Scientist: The target is a nucleotidyltransferase domain-containing protein from Eubacteriales. Its site spans strands, helices and loops, and the binder is a nanobody.

Target sequence: MNDLKPALAQLAKDCGARKLVLFGSRARGDNRPRSDIDLAVFGMPEEHQTRFWCGMDDLPTLLKYDVVFVDDYTSPELLAEIDRDGVILYENQTR

Starting nanobody: AVQLQASGGGFVQPGGSLRLSCAASGFTFSLHDMGWFRQAPGKEREFVSSITSLGGGTNYADSVKGRFTISRDNSKNTVYLQMNSLRAEDTATYYCAKEDLVSGYGEYVYWGQGTQVTVSS

Here is the predicted structure of the unmutated complex.
Amino acid sequence: MNDLKPALAQLAKDCGARKLVLFGSRARGDNRPRSDIDLAVFGMPEEHQTRFWCGMDDLPTLLKYDVVFVDDYTSPELLAEIDRDGVILYENQTR
Amino acid sequence: AVQLQASGGGFVQPGGSLRLSCAASGFTFSLHDMGWFRQAPGKEREFVSSITSLGGGTNYADSVKGRFTISRDNSKNTVYLQMNSLRAEDTATYYCAKEDLVSGYGEYVYWGQGTQVTVSS
Repeated sequence: MNDLKPALAQLAKDCGARKLVLFGSRARGDNRPRSDIDLAVFGMPEEHQTRFWCGMDDLPTLLKYDVVFVDDYTSPELLAEIDRDGVILYENQTR
Repeated sequence: AVQLQASGGGFVQPGGSLRLSCAASGFTFSLHDMGWFRQAPGKEREFVSSITSLGGGTNYADSVKGRFTISRDNSKNTVYLQMNSLRAEDTATYYCAKEDLVSGYGEYVYWGQGTQVTVSS
């Protein structure tokens, strides 16, 4: 997991995300070894989302990703989970 | 419940300095951009400054650029506004605000109780 974080951050940056957030059991530290990697992506242009998926598939892991591209239709319950336990992996520093 | 408590205001002469603090609770502070707004009597509330969740990006209203500095300490759940070279037109109630996580940058949904800054001879 720790060797994936810099690569995920760089990929999110290259694909134009405003934030990339790890959440769920891996963010809390109570995950099982084979737990999915739960990611919330904020502000990534739709035209770059396929590139983001493809880049993640090229990373050296057999773990599955569970990715949410956050938008107006994302449930309040999922947003609360992300807010409660989330850890920023990447944030766009330009305002 | 989200709570934002601004403090550090007071009376100061023109050219003086003040440092405002805003203590935050009820949300994961490090996931949220924060901002400062102000409202003078008879005027609408106006943007002063903002800072990104990790502190790497800042923005300022033109009227305060070069005089005010926003910062944050995520270990203390606190955002700061250092105000230097204060002028009479800086007199206002200052509010800190939390950006909504989903709505994106620029959408501030919660304001704390303000702290009064009065700049007068």

Colleague: Numbering runs sequentially along each chain, with no antibody scheme. Every structure and change in binding here is computed, and none is confirmed by measurement.

Scientist: Is the CDR1 variant Leu31Ser a better binder, a worse one, or equivalent?

Colleague: A far worse binder, by prediction. Leu31 rests against target Val21, Asp83, Gly86 and Ile88. Serine yields no reliable pose, probably being too small and polar for that largely hydrophobic patch.

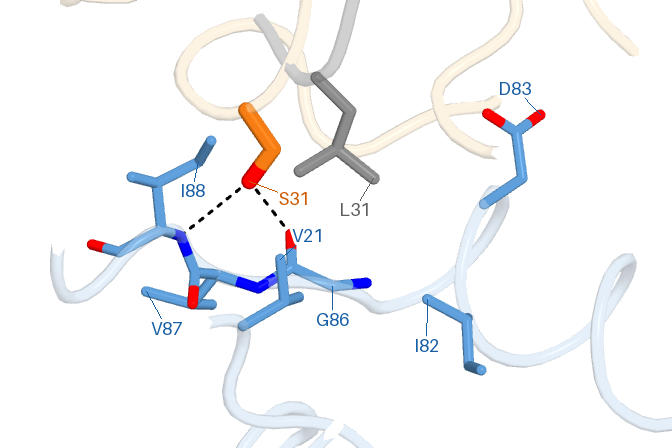
Leu31Ser near target Val21, Asp83 and Ile88, with the old side chain gray, the new orange and target residues blue. Here and below, any dashes link polar atoms that lie close in one sampled model; the text counts only contacts that most of the models share.

Scientist: What happens to binding with Tyr108Leu, in CDR3?

Colleague: It is predicted to rise greatly, and this becomes the working design. Either residue only grazes target Arg95, while binder Glu99 loses its salt bridge to Arg95 and binder Tyr105 leaves target Arg18. The contacts don't explain the gain.

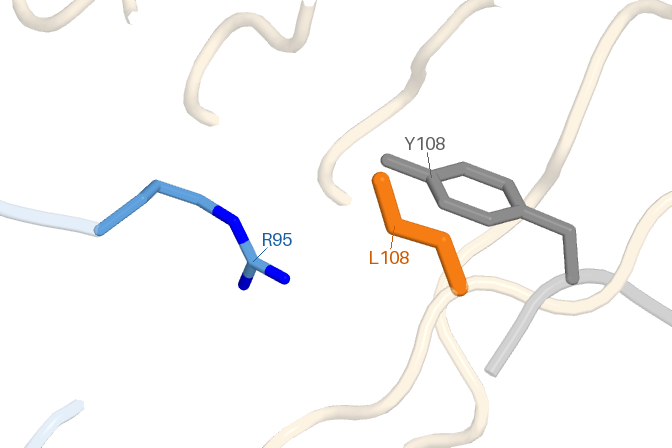
Tyr108Leu beside target Arg95.

Scientist: With Asp33Pro in CDR1, would the complex be more or less stable?

Colleague: Much less stable, as modelled. Asp33 forms salt bridges with target Arg18, Lys19 and Arg95. Proline removes the charge and constrains the backbone, either of which could explain why no dependable pose emerges.

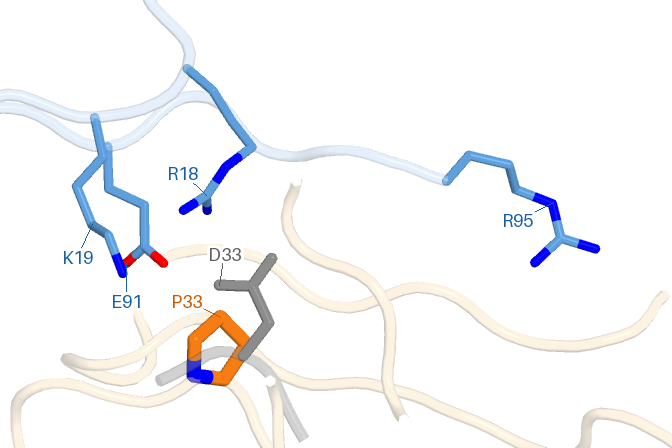
Asp33Pro with target Arg18, Lys19, Glu91 and Arg95.

Scientist: Does Thr52Arg with Val102Leu leave binding unchanged?

Colleague: No, predicted binding goes down. In CDR2, arginine trades threonine's hydrogen bond to target Glu91 for a salt bridge, but sits near the like-charged target Arg18. In CDR3, leucine touches target Leu79 as valine does. Repulsion may contribute, though neither mutation is isolated.

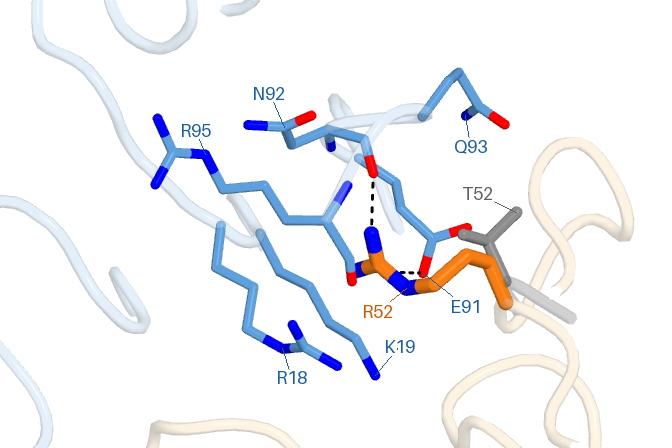
Thr52Arg among target Arg18, Glu91, Asn92 and Arg95.

Scientist: Would you judge that Gly106Glu, in CDR3, makes a better or worse binder?

Colleague: A worse one, by prediction. Glycine's backbone hydrogen-bonds to target Arg95, whereas glutamate finds no lasting contact. Its neighbours gain contacts, so the loop may be rearranging.

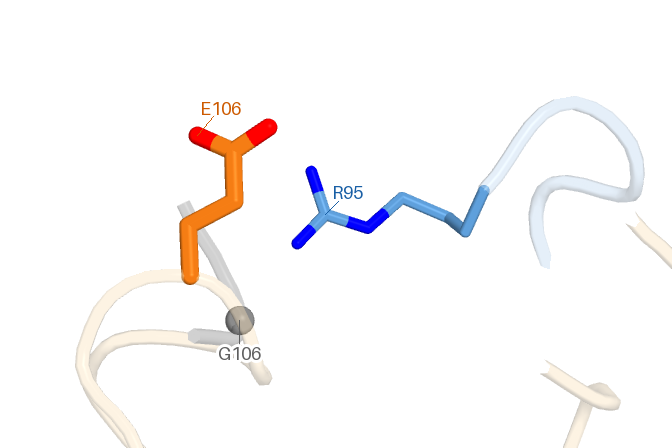
Gly106Glu near target Arg95, with the old binder overlaid on the new pose.

Scientist: Evaluate Leu31Phe with Glu99Asp: better, worse or equivalent?

Colleague: Far worse in the prediction, with no trustworthy pose. Phenylalanine may crowd leucine's spot by target Val21 and Ile88, while aspartate shortens a CDR3 side chain that now bridges to target Arg18 and Lys19. Either could be responsible.

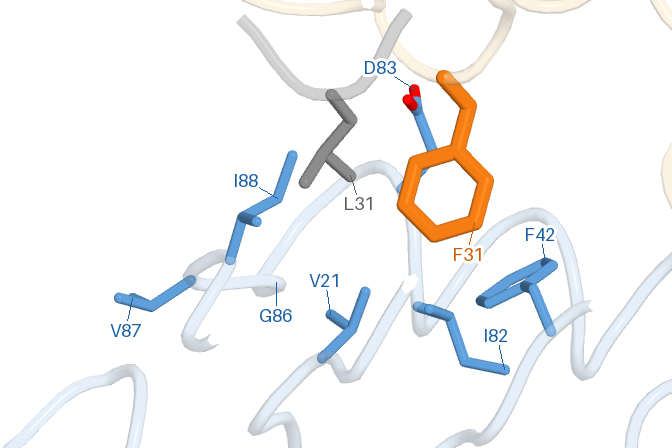
Leu31Phe with target Val21, Phe42, Asp83 and Ile88.

Scientist: What happens to binding in the Gly56Asn and Gly104Arg variant?

Colleague: It is expected to go up, and both join the working design. The glycines hardly reach the target. Now Asn56 in CDR2 lies against target Gln93, and the CDR3 backbone hydrogen-bonds to target Arg18 through Leu101, Ser103 and Arg104. That anchoring may help, but neither mutation can be credited alone.

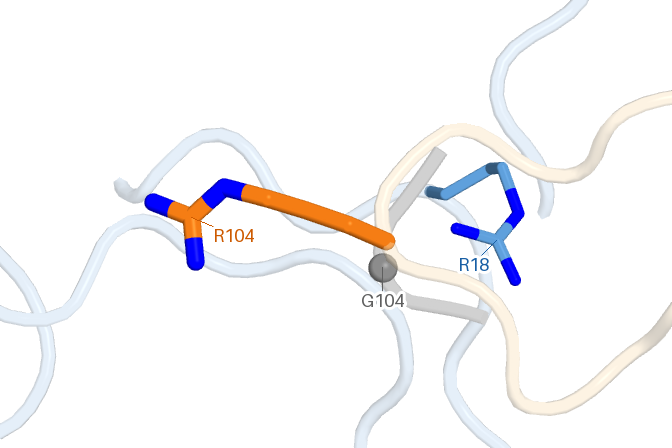
Gly104Arg beside target Arg18.

Scientist: If Thr52Gly goes in, is the complex more or less stable?

Colleague: Less stable, as computed. Threonine hydrogen-bonds to target Glu91 and touches target Gln93. Glycine has no side chain to do either, and binder Asn56 also loses Gln93, which plausibly loosens CDR2.

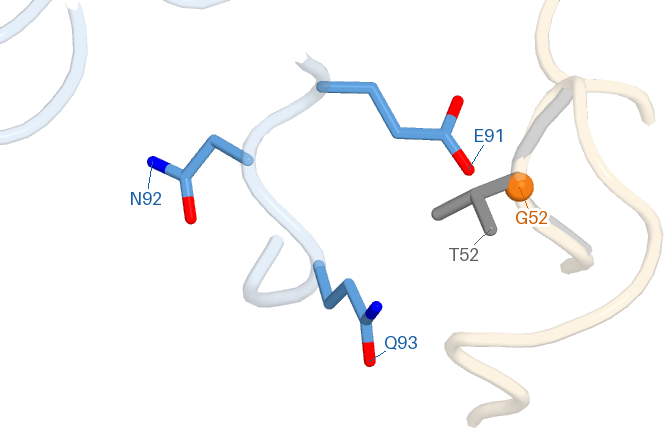
Thr52Gly near target Glu91, Asn92 and Gln93.

Scientist: Does Leu108Ile leave binding unchanged?

Colleague: No, modelled binding falls. Leu108 now leans on target Arg95, and so does isoleucine. Branching may matter, but the contacts show no cause.

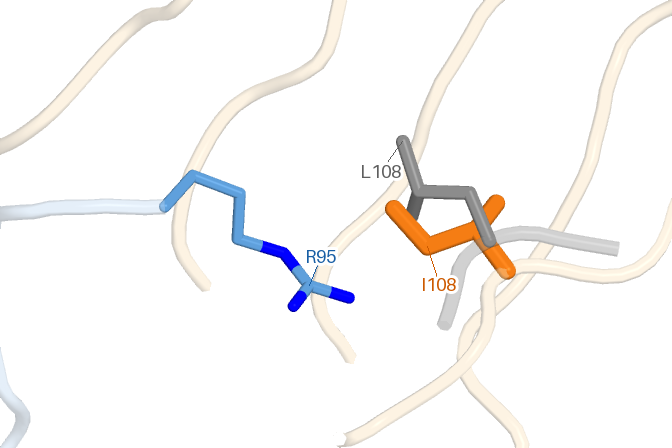
Leu108Ile beside target Arg95.

Scientist: Can you assess whether Leu31Thr makes a better or worse binder?

Colleague: A much worse one is predicted, with no settled pose. Threonine is shorter and more polar than leucine, and presumably covers target Val21 and Ile88 poorly.

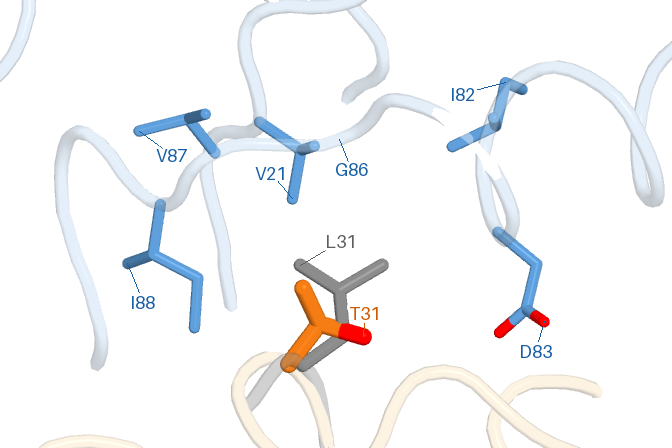
Leu31Thr overlaid on the earlier pose, near target Val21, Asp83 and Ile88.

Scientist: How does Leu54Arg, in CDR2, rate: better, worse or equivalent?

Colleague: Worse, by prediction. Arginine keeps leucine's contacts with target Ile88 and Glu91 and adds a salt bridge to Glu91, but binder Leu31 loses target Val21. The charge pair apparently fails to repay the disturbed hydrophobic packing.

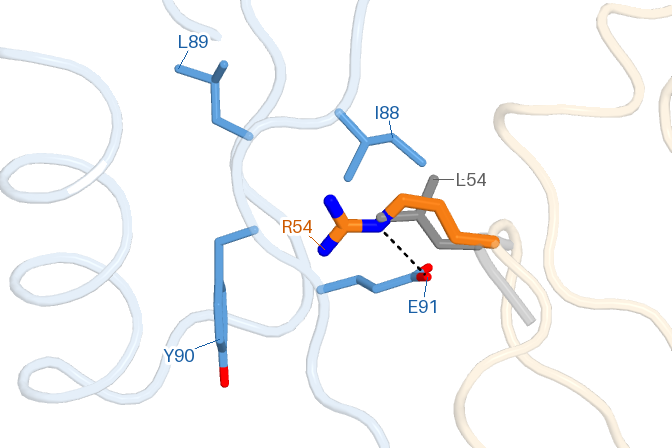
Leu54Arg along target Ile88 to Glu91.

Scientist: What does Gly57Thr, in the same loop, do to binding?

Colleague: It is expected to go down. Threonine settles against target Gln93, which glycine only brushes. However, binder Thr52 and Asn56 lose Gln93, and binder Ser53 loses a hydrogen bond to target Glu91. The added bulk seems to displace its neighbours.

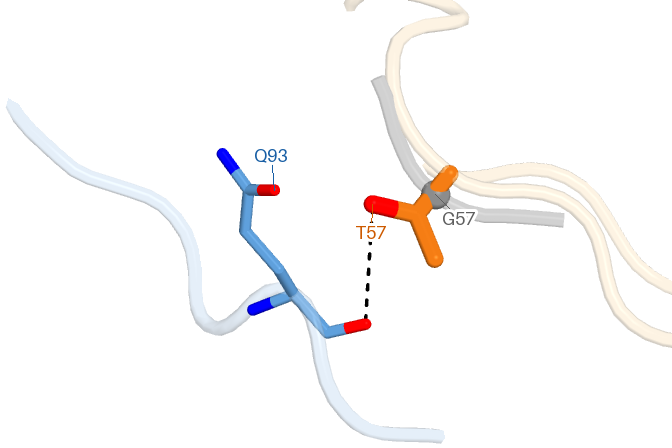
Gly57Thr beside target Gln93.

Scientist: Would Gly57Arg with Leu101Ile make the complex more or less stable?

Colleague: Far less stable, as modelled, and the binder cannot be placed reliably. Arginine may crowd CDR2 near target Gln93, and isoleucine may spoil Leu101's fit against target Lys19 and Phe42. Their effects can't be separated.

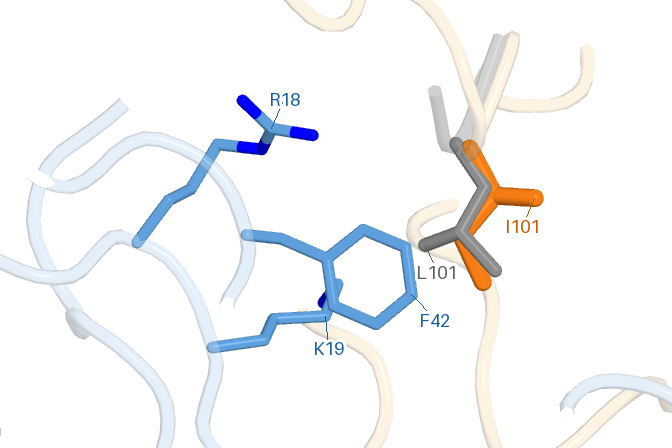
Leu101Ile overlaid on the earlier pose, with target Arg18, Lys19 and Phe42.

Scientist: Is binding unchanged by Thr52Ser with Glu99Asp?

Colleague: No, predicted binding drops steeply. Yet serine keeps the hydrogen bond to target Glu91, and aspartate keeps the bridges to target Arg18 and Lys19. Binder Thr28 and Leu101 lose contacts while other residues gain some, so the size of the drop is unexplained.

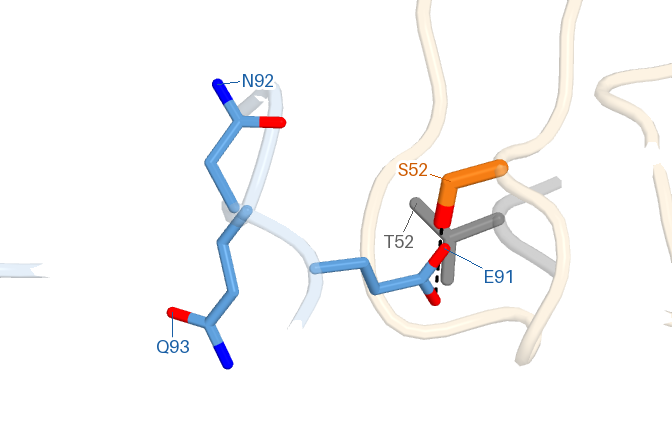
Thr52Ser near target Glu91, Asn92 and Gln93.

Scientist: Would you call Gly55Pro with Asn56Ser a better or worse binder?

Colleague: Far worse, as computed, with no credible pose. Gly55 only skims target Glu91, but may allow a turn that proline cannot. Serine might also forfeit Asn56's contact with target Gln93.

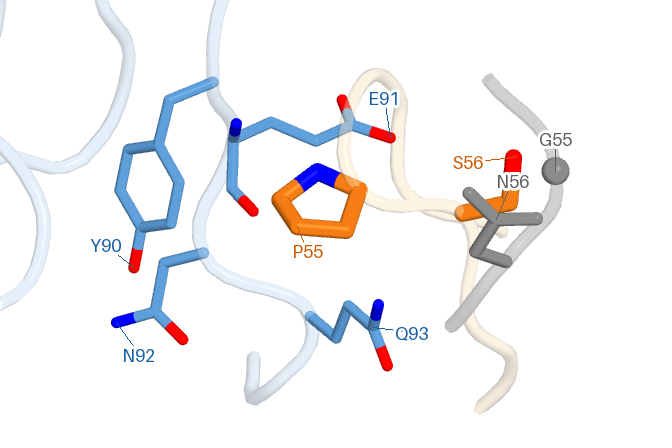
Gly55Pro and Asn56Ser overlaid on the earlier pose, along target Tyr90 to Gln93.

Scientist: Evaluate Val102Gly: better, worse or equivalent?

Colleague: Better, by prediction, so it enters the working design. Valine sits against target Val70 and Leu79, which glycine scarcely reaches. Elsewhere, binder Leu31 gains a backbone hydrogen bond to target Lys19, and CDR2 contacts shift: Thr52 and Asn56 leave target Gln93, Asn56 bonds to target Glu91, and Ser53 gives up a bond there. A more flexible CDR3 may let the binder seat differently.

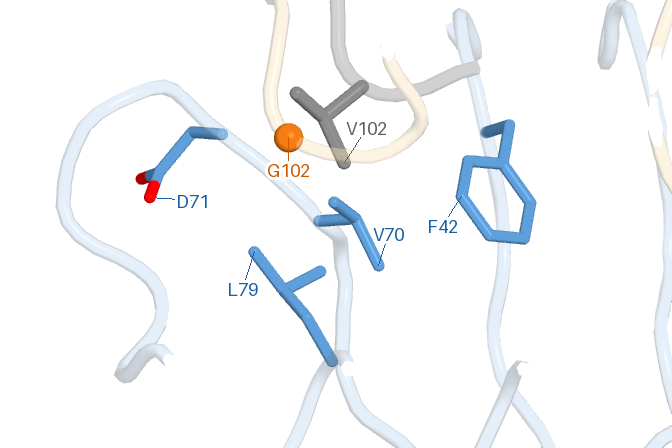
Val102Gly with target Phe42, Val70, Asp71 and Leu79.

Scientist: What happens to binding with Thr52Gln?

Colleague: It is predicted to stay put, and the working design keeps threonine. Glutamine hydrogen-bonds to target Asn92 in place of Glu91, and binder Ser53 regains its bond to Glu91. Binder Asp33 and Gly106 lose target Arg95, so gains and losses may cancel.

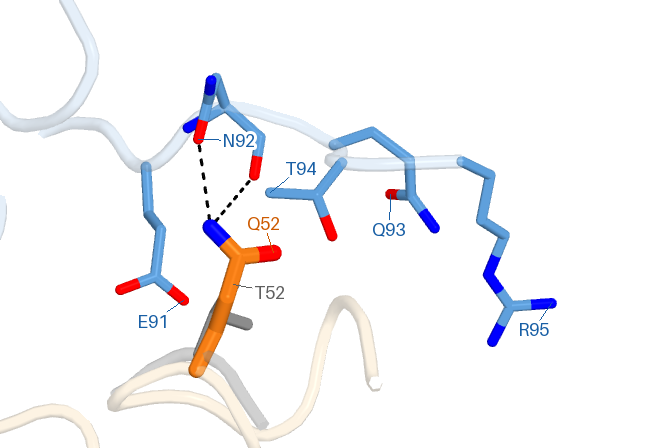
Thr52Gln along target Glu91 to Arg95.

Scientist: If Leu31Ser goes into this working design, is the complex more or less stable?

Colleague: Much less stable, as modelled. Serine retains the backbone hydrogen bond to target Lys19 but loses the packing against target Val21, Asp83, Gly86 and Ile88. That suggests leucine's value lies in its side chain.

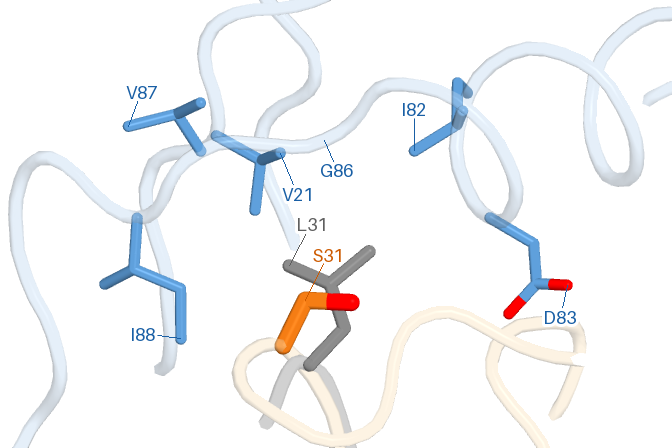
Leu31Ser with target Val21, Asp83, Gly86 and Ile88.

Scientist: Does Ser53Gln with Gly106Asp leave binding unchanged?

Colleague: No, computed binding falls sharply, and the pose is uncertain. Ser53 hydrogen-bonds to target Lys19 and Glu91, where glutamine may be too long. Aspartate may upset Gly106's backbone bond to target Arg95. Either or both could be at fault.

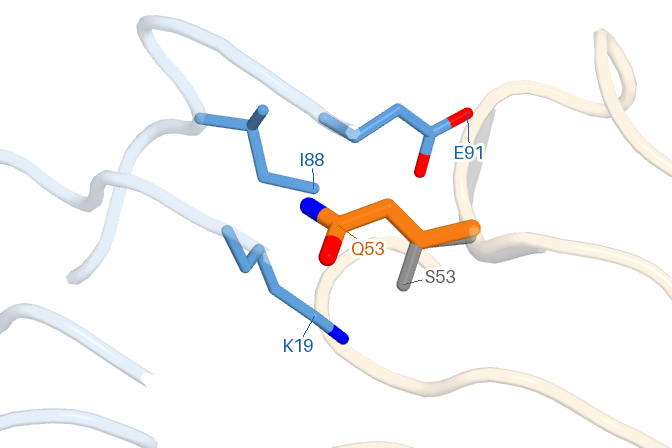
Ser53Gln overlaid on the earlier pose, with target Lys19, Ile88 and Glu91.

Scientist: Which design comes out best overall?

Colleague: The one carrying Gly56Asn, Val102Gly, Gly104Arg and Tyr108Leu, predicted to bind far better than the start, with a confidently modelled interface.

Its sequence: AVQLQASGGGFVQPGGSLRLSCAASGFTFSLHDMGWFRQAPGKEREFVSSITSLGNGTNYADSVKGRFTISRDNSKNTVYLQMNSLRAEDTATYYCAKEDLGSRYGELVYWGQGTQVTVSS

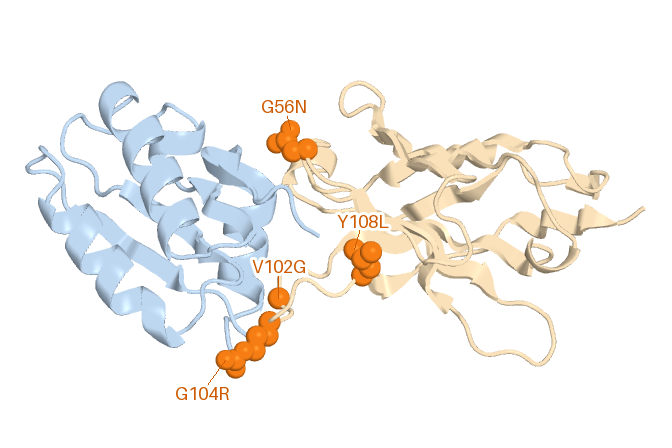
The final complex, target pale blue and binder pale orange, with side chains that differ from the start as orange spheres.

Scientist: So what does this target want from a binder?

Colleague: The predictions favor leucines on its hydrophobic surface: binder Leu31 on target Val21 and Ile88, Leu54 on Ile88, and Leu101 on Phe42. They favor acids facing its basic cluster, with binder Asp33 pairing with target Lys19 and Arg95, and binder Glu99 with target Arg18 and Lys19. Positions 99 and 101 only change alongside others, so their preferences are less certain.

Around target Glu91, they favor neutral hydrogen-bonding residues: binder Ser53, Asn56 and Thr52, where glutamine does about as well as threonine. In CDR3, they favor glycine at 102 and 106, and leucine at 108 against target Arg95. Binder Arg104 ends up paired with target Glu46.

They argue against small polar residues at binder position 31, proline at 33, arginine at 54, glycine at 52, and added side chains at 57 or 106. A new contact is worth weighing against whatever its neighbours lose.